The target is acylphosphatase from Pseudomonadota.

Target sequence: MSEHRSVAIIVRGRVQGVGYRAWTKGVAEARGLAGTVRNRQDGSVEAHLAGPAEAVAAVIEACRQGPPGARVEDLTVSDRAASSPAAGTRGVQILPTA

Starting minibinder: QPPPIDVEPFLSAELLPDGRVRASIGVDVDDDDAYFEVVAPLRERAAVAELFLRLIERELGRPVSPAFAERVRRFFRR

Structure prediction before any mutation:
Amino acid sequence: MSEHRSVAIIVRGRVQGVGYRAWTKGVAEARGLAGTVRNRQDGSVEAHLAGPAEAVAAVIEACRQGPPGARVEDLTVSDRAASSPAAGTRGVQILPTA
Amino acid sequence: QPPPIDVEPFLSAELLPDGRVRASIGVDVDDDDAYFEVVAPLRERAAVAELFLRLIERELGRPVSPAFAERVRRFFRR
């Protein structure tokens, strides 16, 4: 059985204004992940994603490319405890900018 | 009543080897975000523009401005 993985990622570069959040939501949900995605005031995009470890890894790699308008300059990944509030629900929620 | 969507969308179109086009639209307005991608025959580019406008309005729950609509249509013209 797939191991469960929960991550926080921060994506930096030209990643706002290009539909990155909605793109991330679509890619992650297609792989059965749950979580959140939001813009940060410093220009980065923050995502919290949870689900099967292989799906999480695949979405992280997709996020290094992003949608056609994105230019990802840096992506950091932090593993998290599986107890995040959205872990038991389906889907990815876009949250207000923080 | 929320204001119409009137930002610069990100638009792309890539001609595929089989003659179809892979088109996408990304929109980022305040805390709203939308992204759509379709593959369609090249000759149907005008229909793709209209599809994207409908999808954006449905997803974001607000109309697009005339200027926004013209930007999308112009991108897919020629």

All structures and binding effects here are predictions from computer-built interfaces, not measurements.

## Step 1: Asp31Pro, Ala34Leu, Tyr35Leu

The binder's loop residue Asp31 hydrogen-bonds to target Arg21 and Thr97 and touches target Pro96. On its third strand, Ala34 grazes target Gly19 and Ala22, while Tyr35 rests against target Ala22, Trp23, Pro67 and Pro68. Is a variant with Asp31Pro, Ala34Leu and Tyr35Leu worth pursuing for binding?

Prediction: No, it binds worse than the start, and the model cannot place it reliably. Losing an acid and an aromatic ring could both matter, but the three mutations cannot be separated.

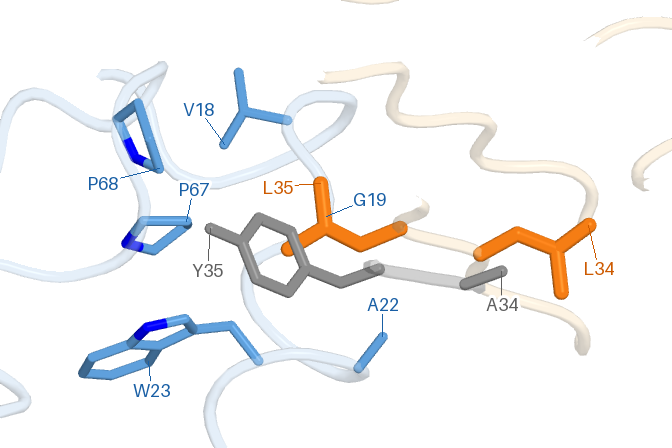
Tyr35Leu and Ala34Leu near target Ala22, Trp23, Pro67 and Pro68, with old side chains gray, new ones orange and target residues blue. The close-ups each come from a single predicted structure, whose polar contacts are dashed; the text follows the consensus of the predictions, so the two can differ.

## Step 2: Asp33Phe

Asp33, on the binder's third strand, nestles against target Gly19, Arg21 and Ala22, hydrogen-bonds to the backbone of the latter two, and forms a salt bridge with that arginine. Tighter or looser binding after Asp33Phe?

Prediction: Much looser, with no dependable binding geometry. Phenylalanine offers neither charge nor side-chain hydrogen bonds, and the site probably needs both.

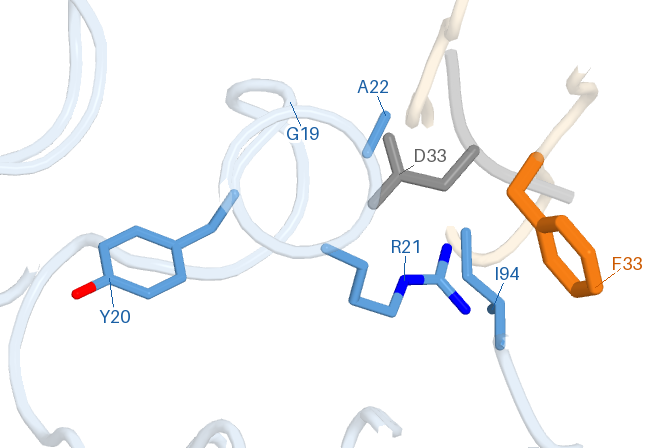
Asp33Phe beside target Gly19, Tyr20, Arg21 and Ala22.

## Step 3: Gly26Ile

Gly26, on the binder's second strand, just brushes target Val18 and Gly19. Where does Gly26Ile land relative to the best design so far?

Prediction: Below it, and the placement is uncertain. A branched side chain may crowd a spot where glycine lets the chains approach closely.

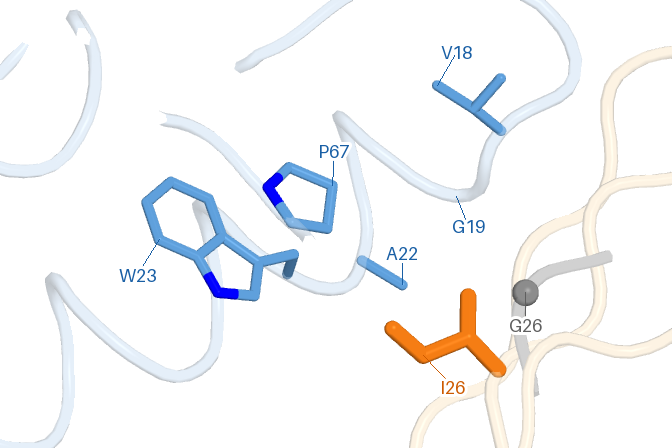
Gly26Ile near target Val18, Gly19 and Pro67.

## Step 4: Val27Leu

The binder's next residue, Val27, makes only glancing contact with target Gly19. Does the Val27Leu variant hold on to the target more tightly?

Prediction: Seemingly yes, by a large margin, and it is carried forward. Leucine only skims target Gly17, Val18 and Gly19, but binder Asp28 gains a hydrogen bond to the target's Gly19 backbone. The benefit may be indirect, through how the strand sits.

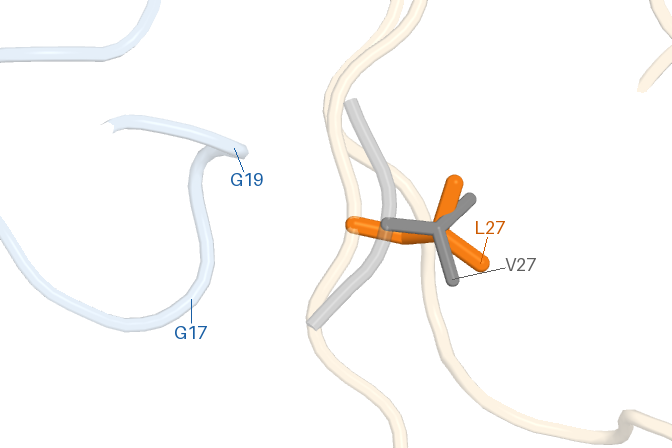
Val27Leu near target Gly17 and Gly19.

## Step 5: Phe10His, Asp28Gln, Phe36Tyr

Phe10, on the binder's first strand, leans on target Val18 and Gly69. Binder Asp28 touches target Gly17, hydrogen-bonds to Asn39 and the Gly17 and Gly19 backbone, and pairs with Arg21. Binder Phe36 makes no lasting contact. Does combining Phe10His, Asp28Gln and Phe36Tyr retain, exceed or fall short of the binding of the best design so far?

Prediction: It far exceeds it, and all three are kept. His10 meets target Pro68 and Gly69, Gln28 keeps the bonds to target Gly17 and Asn39, and Tyr36 stays off the interface. Target Arg21 now forms a salt bridge with binder Asp31 instead of position 28, and loses its bond to binder Asp32's backbone. Binder Asp33 gains a bond to the target's Tyr20 backbone. This step alone cannot assign the credit.

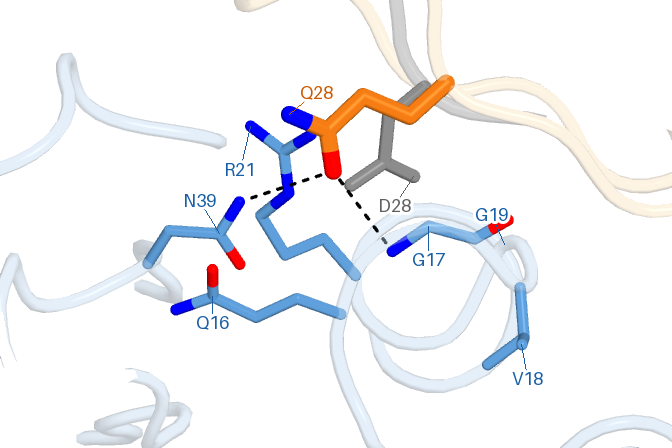
Asp28Gln among target Gly17, Gly19, Arg21 and Asn39.

## Step 6: Asp33Tyr

Binder Asp33 now bonds to the backbone of target Tyr20, Arg21 and Ala22 and keeps its salt bridge. Imagine a binder that differs from the best design so far only by Asp33Tyr. How would its affinity compare?

Prediction: Much lower, with no trustworthy arrangement of the complex. A hydroxyl on a bulky ring is apparently no substitute for a compact carboxylate.

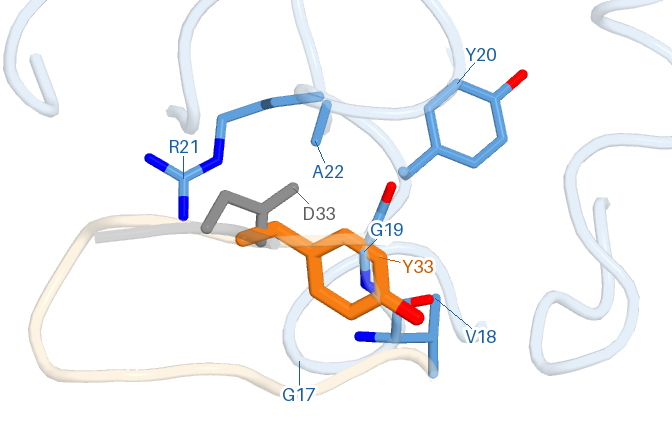
Asp33Tyr, overlaid on the earlier design's pose, by target Gly19, Tyr20, Arg21 and Ala22.

## Step 7: Asp33Glu

Binder Asp33 sits at the start of a target helix, where backbone NH groups typically welcome a negative charge. Is Asp33Glu, one carbon longer, worth pursuing for binding?

Prediction: No, it binds far worse. Glutamate keeps aspartate's contacts and adds a bond to the target's Gly19 backbone, while binder His10 reaches target Val18. However, binder Asp31 loses its salt bridge to target Arg21 and its bond to the target's Thr97 backbone. The extra length may displace the neighboring binder loop.

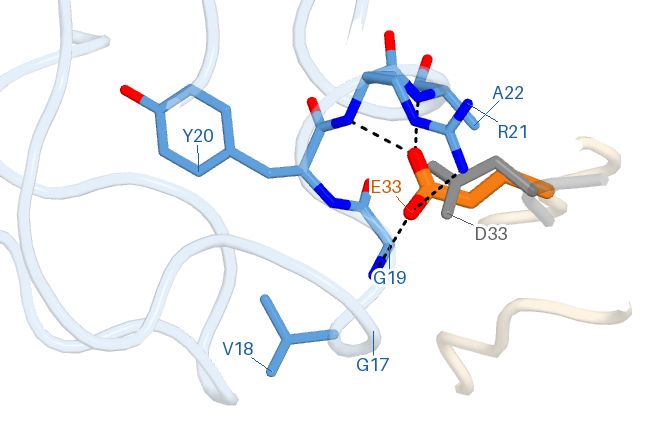
Asp33Glu against target Gly19, Tyr20, Arg21 and Ala22.

## Step 8: Tyr35Lys

Binder Tyr35 spans target Gly19, Ala22, Trp23, Pro67 and Pro68. Tighter or looser binding after Tyr35Lys?

Prediction: Far looser, and the model finds no convincing fit. This largely nonpolar patch probably suits a broad ring better than a flexible, charged chain.

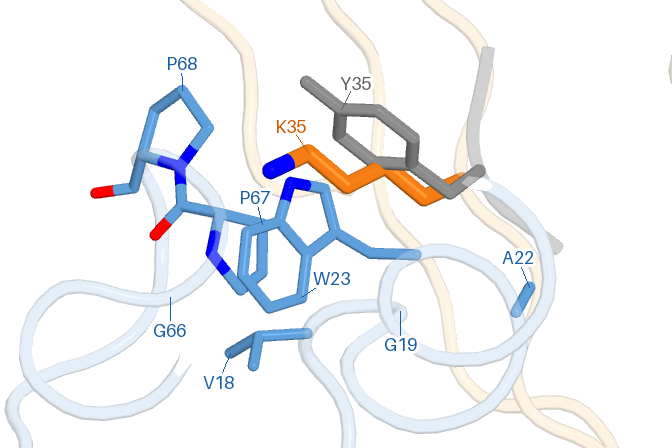
Tyr35Lys, overlaid on the earlier design's pose, near target Ala22, Trp23, Pro67 and Pro68.

## Step 9: Ser24Thr

Ser24, on the binder's second strand, lightly touches target Pro68. Where does Ser24Thr land relative to the best design so far?

Prediction: About on par, so serine stays. Threonine makes fuller contact with the proline, but the added methyl seems to contribute little.

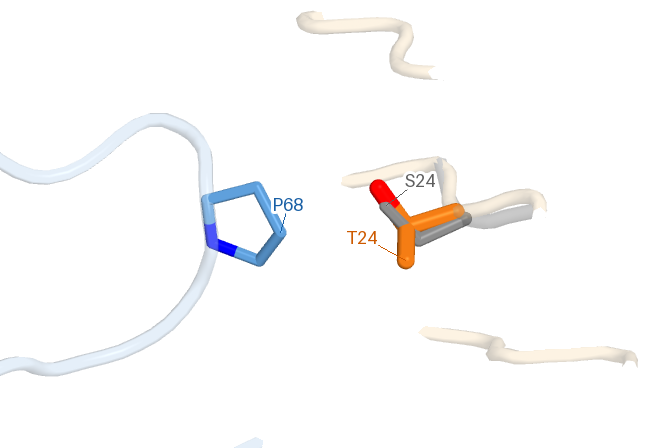
Ser24Thr beside target Pro68.

## Step 10: Gln28His, Asp31Lys, Tyr35Phe

Binder Gln28 bonds to target Gly17 and Asn39, binder Asp31 to target Arg21 and Thr97, and binder Tyr35 covers the patch around target Trp23. With Gln28His, Asp31Lys and Tyr35Phe, does the binder hold on more tightly?

Prediction: Seemingly not; its grip loosens greatly and its position is in doubt. Lysine could be repelled by target Arg21, but no mutation is isolated, so the value of the tyrosine hydroxyl stays unknown.

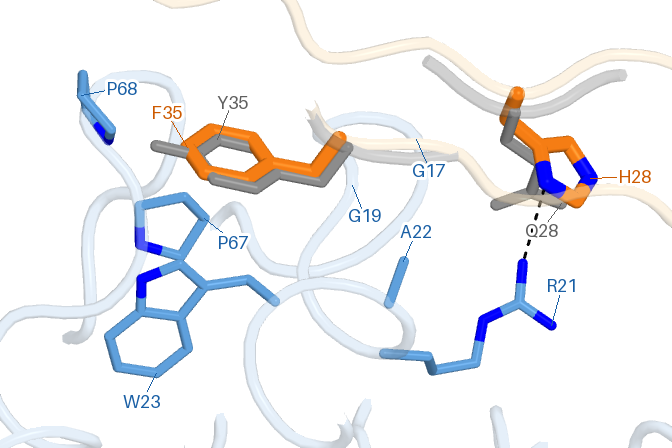
Tyr35Phe and Gln28His with target Gly17, Arg21, Trp23 and Pro68.

## Step 11: Asp32Glu

Asp32, on the binder's third strand, has only marginal contact with target Arg21. Does Asp32Glu retain, exceed or fall short of the binding of the best design so far?

Prediction: It roughly retains it and is not adopted. Glutamate stays just as marginal, though binder His10 picks up target Val18. Extra length is probably tolerated because this side chain does little at the interface.

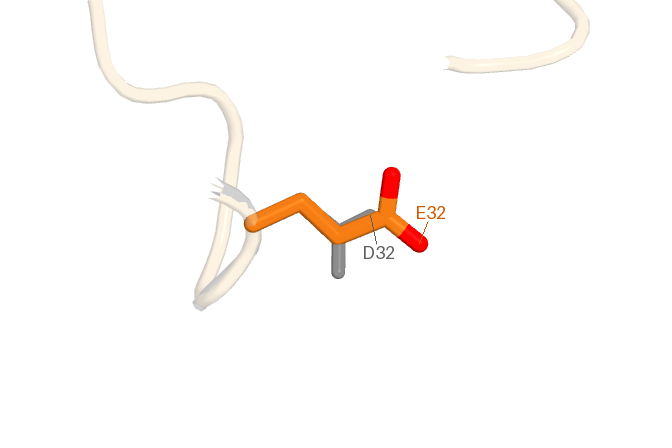
Asp32Glu, with no target residue close enough to be drawn.

## Step 12: Gln28Asp

Binder Gln28 lies against target Gly17 and bonds to its backbone and to target Asn39. Imagine restoring the original residue with Gln28Asp alone. How would affinity compare?

Prediction: Much lower. Aspartate regains its links to target Gly19 and Arg21, and binder Asp32's backbone again bonds to that arginine. But binder Asp31 loses its salt bridge, and binder Asp33 its bond to target Tyr20. An acid here may compete for the arginine, which suggests that glutamine contributed to the gain in step 5.

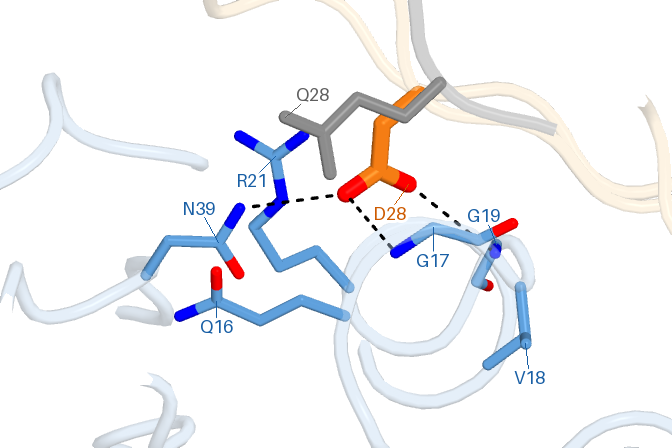
Gln28Asp among target Gly17, Gly19, Arg21 and Asn39.

## Step 13: Leu27Tyr

Binder Leu27 skims target Gly17, Val18 and Gly19. Is the Leu27Tyr variant worth pursuing for binding?

Prediction: No, it binds much worse. Tyrosine makes the same faint contacts, so these do not explain the drop. Leucine may simply seat the strand better than either smaller valine or larger tyrosine.

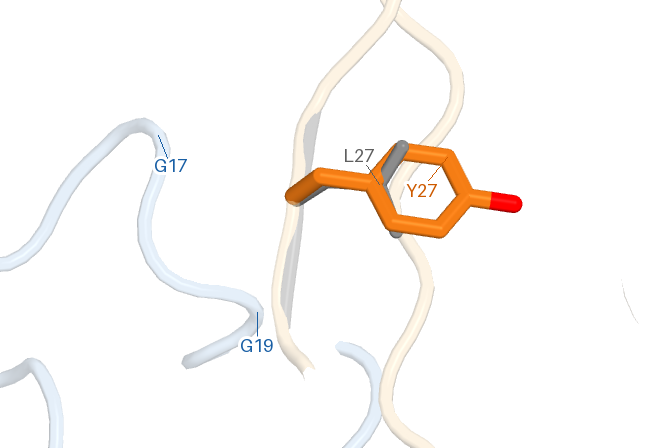
Leu27Tyr near target Gly17 and Gly19.

## Step 14: Gly26Phe, Ala34Gln, Tyr35Glu

Binder Gly26 brushes target Gly17, Val18 and Gly19, binder Ala34 grazes target Gly19 and Ala22, and binder Tyr35 rests on target Trp23 and its neighbors. Tighter or looser binding after Gly26Phe, Ala34Gln and Tyr35Glu?

Prediction: Much looser, without a reliable docking. Bulk at position 26 and charge at 35 echo steps 3 and 8, though the blame cannot be divided.

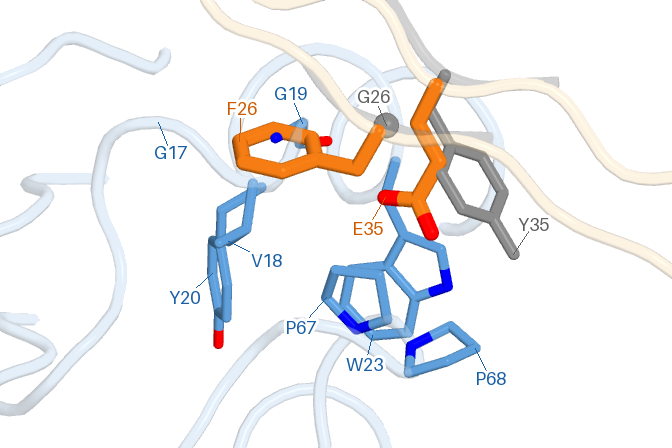
Tyr35Glu and Gly26Phe, overlaid on the earlier design's pose, near target Val18, Gly19, Trp23 and Pro68.

## Step 15: Gln28Asn

Binder Gln28 reaches both the target's Gly17 backbone and its Asn39. Where does Gln28Asn, a shorter amide, land relative to the best design so far?

Prediction: Far below it. Asparagine still touches target Gly17 but makes neither hydrogen bond. Equally short aspartate does make them, so length is not the whole story; the site seems to favor glutamine's combination of reach and neutrality.

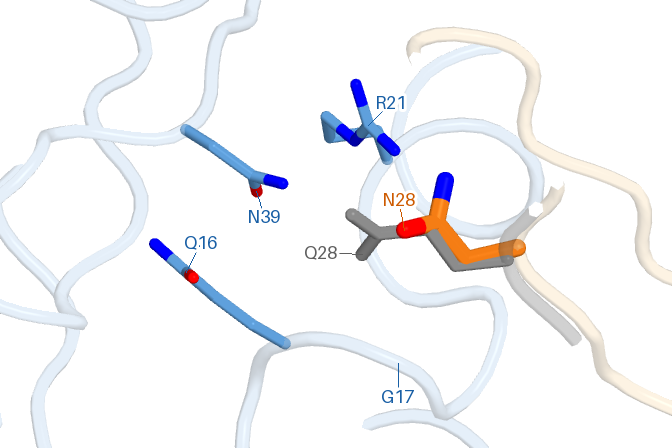
Gln28Asn near target Gln16, Gly17, Arg21 and Asn39.

## Step 16: Gly26Leu, Leu27Asp, Gln28Leu

Binder Gly26 and Leu27 run lightly along target Gly17 to Gly19, and binder Gln28 bonds to target Gly17 and Asn39. Does a variant with Gly26Leu, Leu27Asp and Gln28Leu hold on more tightly?

Prediction: Seemingly not; its grip is far weaker and no placement is credible. Added bulk, a new charge and a lost amide could each contribute.

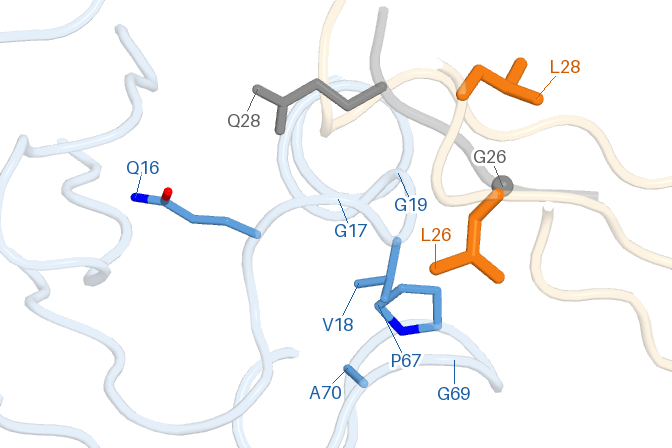
Gln28Leu and Gly26Leu, overlaid on the earlier design's pose, near target Gln16, Gly17, Val18 and Gly19.

## Step 17: Asp31His

Binder Asp31 engages target Arg21 through both its backbone and a salt bridge, and hydrogen-bonds to the backbone and side chain of target Thr97. Does Asp31His retain, exceed or fall short of the binding of the best design so far?

Prediction: It falls far short. Only the bond from the binder's backbone to target Arg21 survives, suggesting that the carboxylate is what ties the arginine and threonine to this loop.

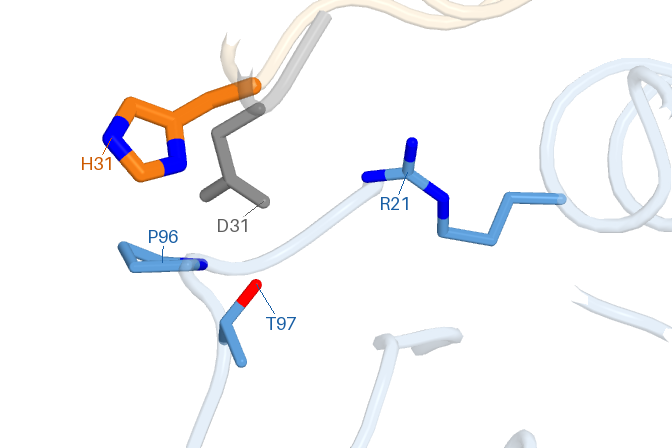
Asp31His by target Arg21, Pro96 and Thr97.

## Step 18: Gln28Asn, Asp31His, Tyr35Ile

Binder Gln28 holds target Gly17 and Asn39, binder Asp31 holds target Arg21 and Thr97, and binder Tyr35 lies across target Trp23, Pro67 and Pro68. Imagine making Gln28Asn, Asp31His and Tyr35Ile together. How would affinity compare?

Prediction: Much lower than the best design so far, with the binding mode unresolved. The first two mutations each cost heavily alone, so little can be concluded about isoleucine.

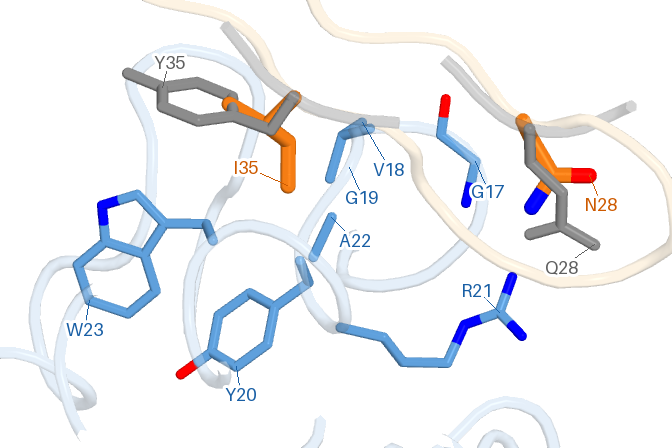
Tyr35Ile and Gln28Asn, overlaid on the earlier design's pose, near target Gly17, Gly19, Ala22 and Trp23.

## Step 19: Asp33Lys

Binder Asp33 bonds to the backbone of target Tyr20, Arg21 and Ala22 and pairs with the arginine's charge. Is Asp33Lys worth pursuing for binding?

Prediction: No, it binds far worse, and its position cannot be trusted. A long, positive side chain probably suits neither the backbone NH groups nor the arginine.

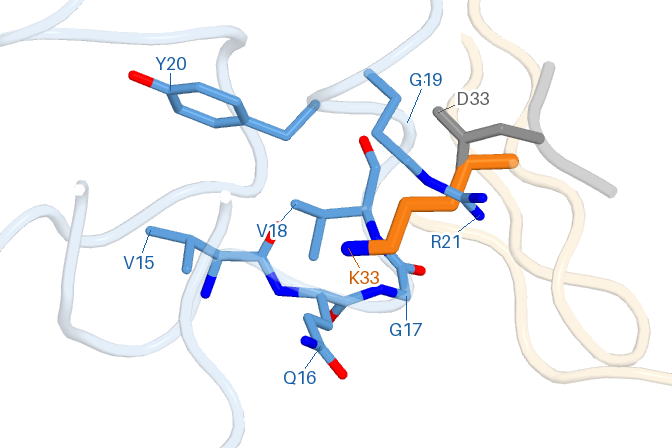
Asp33Lys, overlaid on the earlier design's pose, by target Gly19, Tyr20 and Arg21.

## What the target wants

The best design overall comes from step 5 and carries Phe10His, Val27Leu, Asp28Gln and Phe36Tyr. It is predicted to bind far better than the start, through a confidently modeled interface.

Final sequence: QPPPIDVEPHLSAELLPDGRVRASIGLQVDDDDAYYEVVAPLRERAAVAELFLRLIERELGRPVSPAFAERVRRFFRR

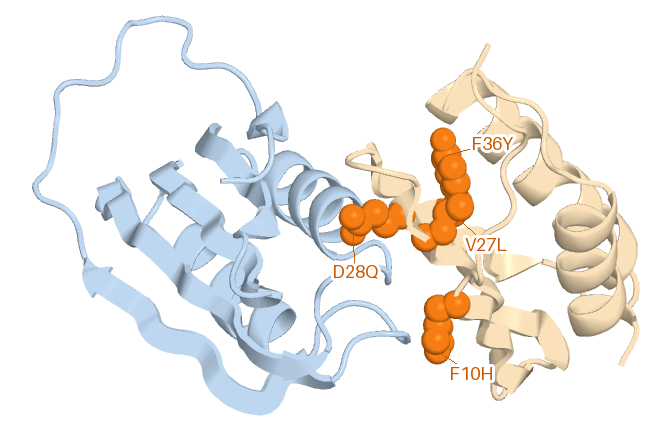
The whole final complex, with the target pale blue, the binder pale orange and side chains that differ from the start as orange spheres.

The predictions favor a binder built around the target's Gly17 to Trp23 stretch. Binder position 33 wants aspartate, which meets the exposed helix backbone and target Arg21; even glutamate fares badly. Position 31 also wants aspartate, bridging target Arg21 and Thr97. Position 28 prefers neutral glutamine, reaching target Gly17 and Asn39. Tyrosine at 35 covers target Ala22, Trp23, Pro67 and Pro68, although only lysine was compared with it in isolation.

Around this core, the predictions favor glycine at binder position 26 and leucine at 27. Binder His10 and Ser12 rest on target Pro68, but their separate worth is untested, as is that of Tyr36. Conservative changes at 24 and 32 make little difference. The modeled liabilities are bulk at 26, tyrosine at 27, a shorter side chain at 28, loss of the acid at 31, any tested replacement at 33, and lysine at 35.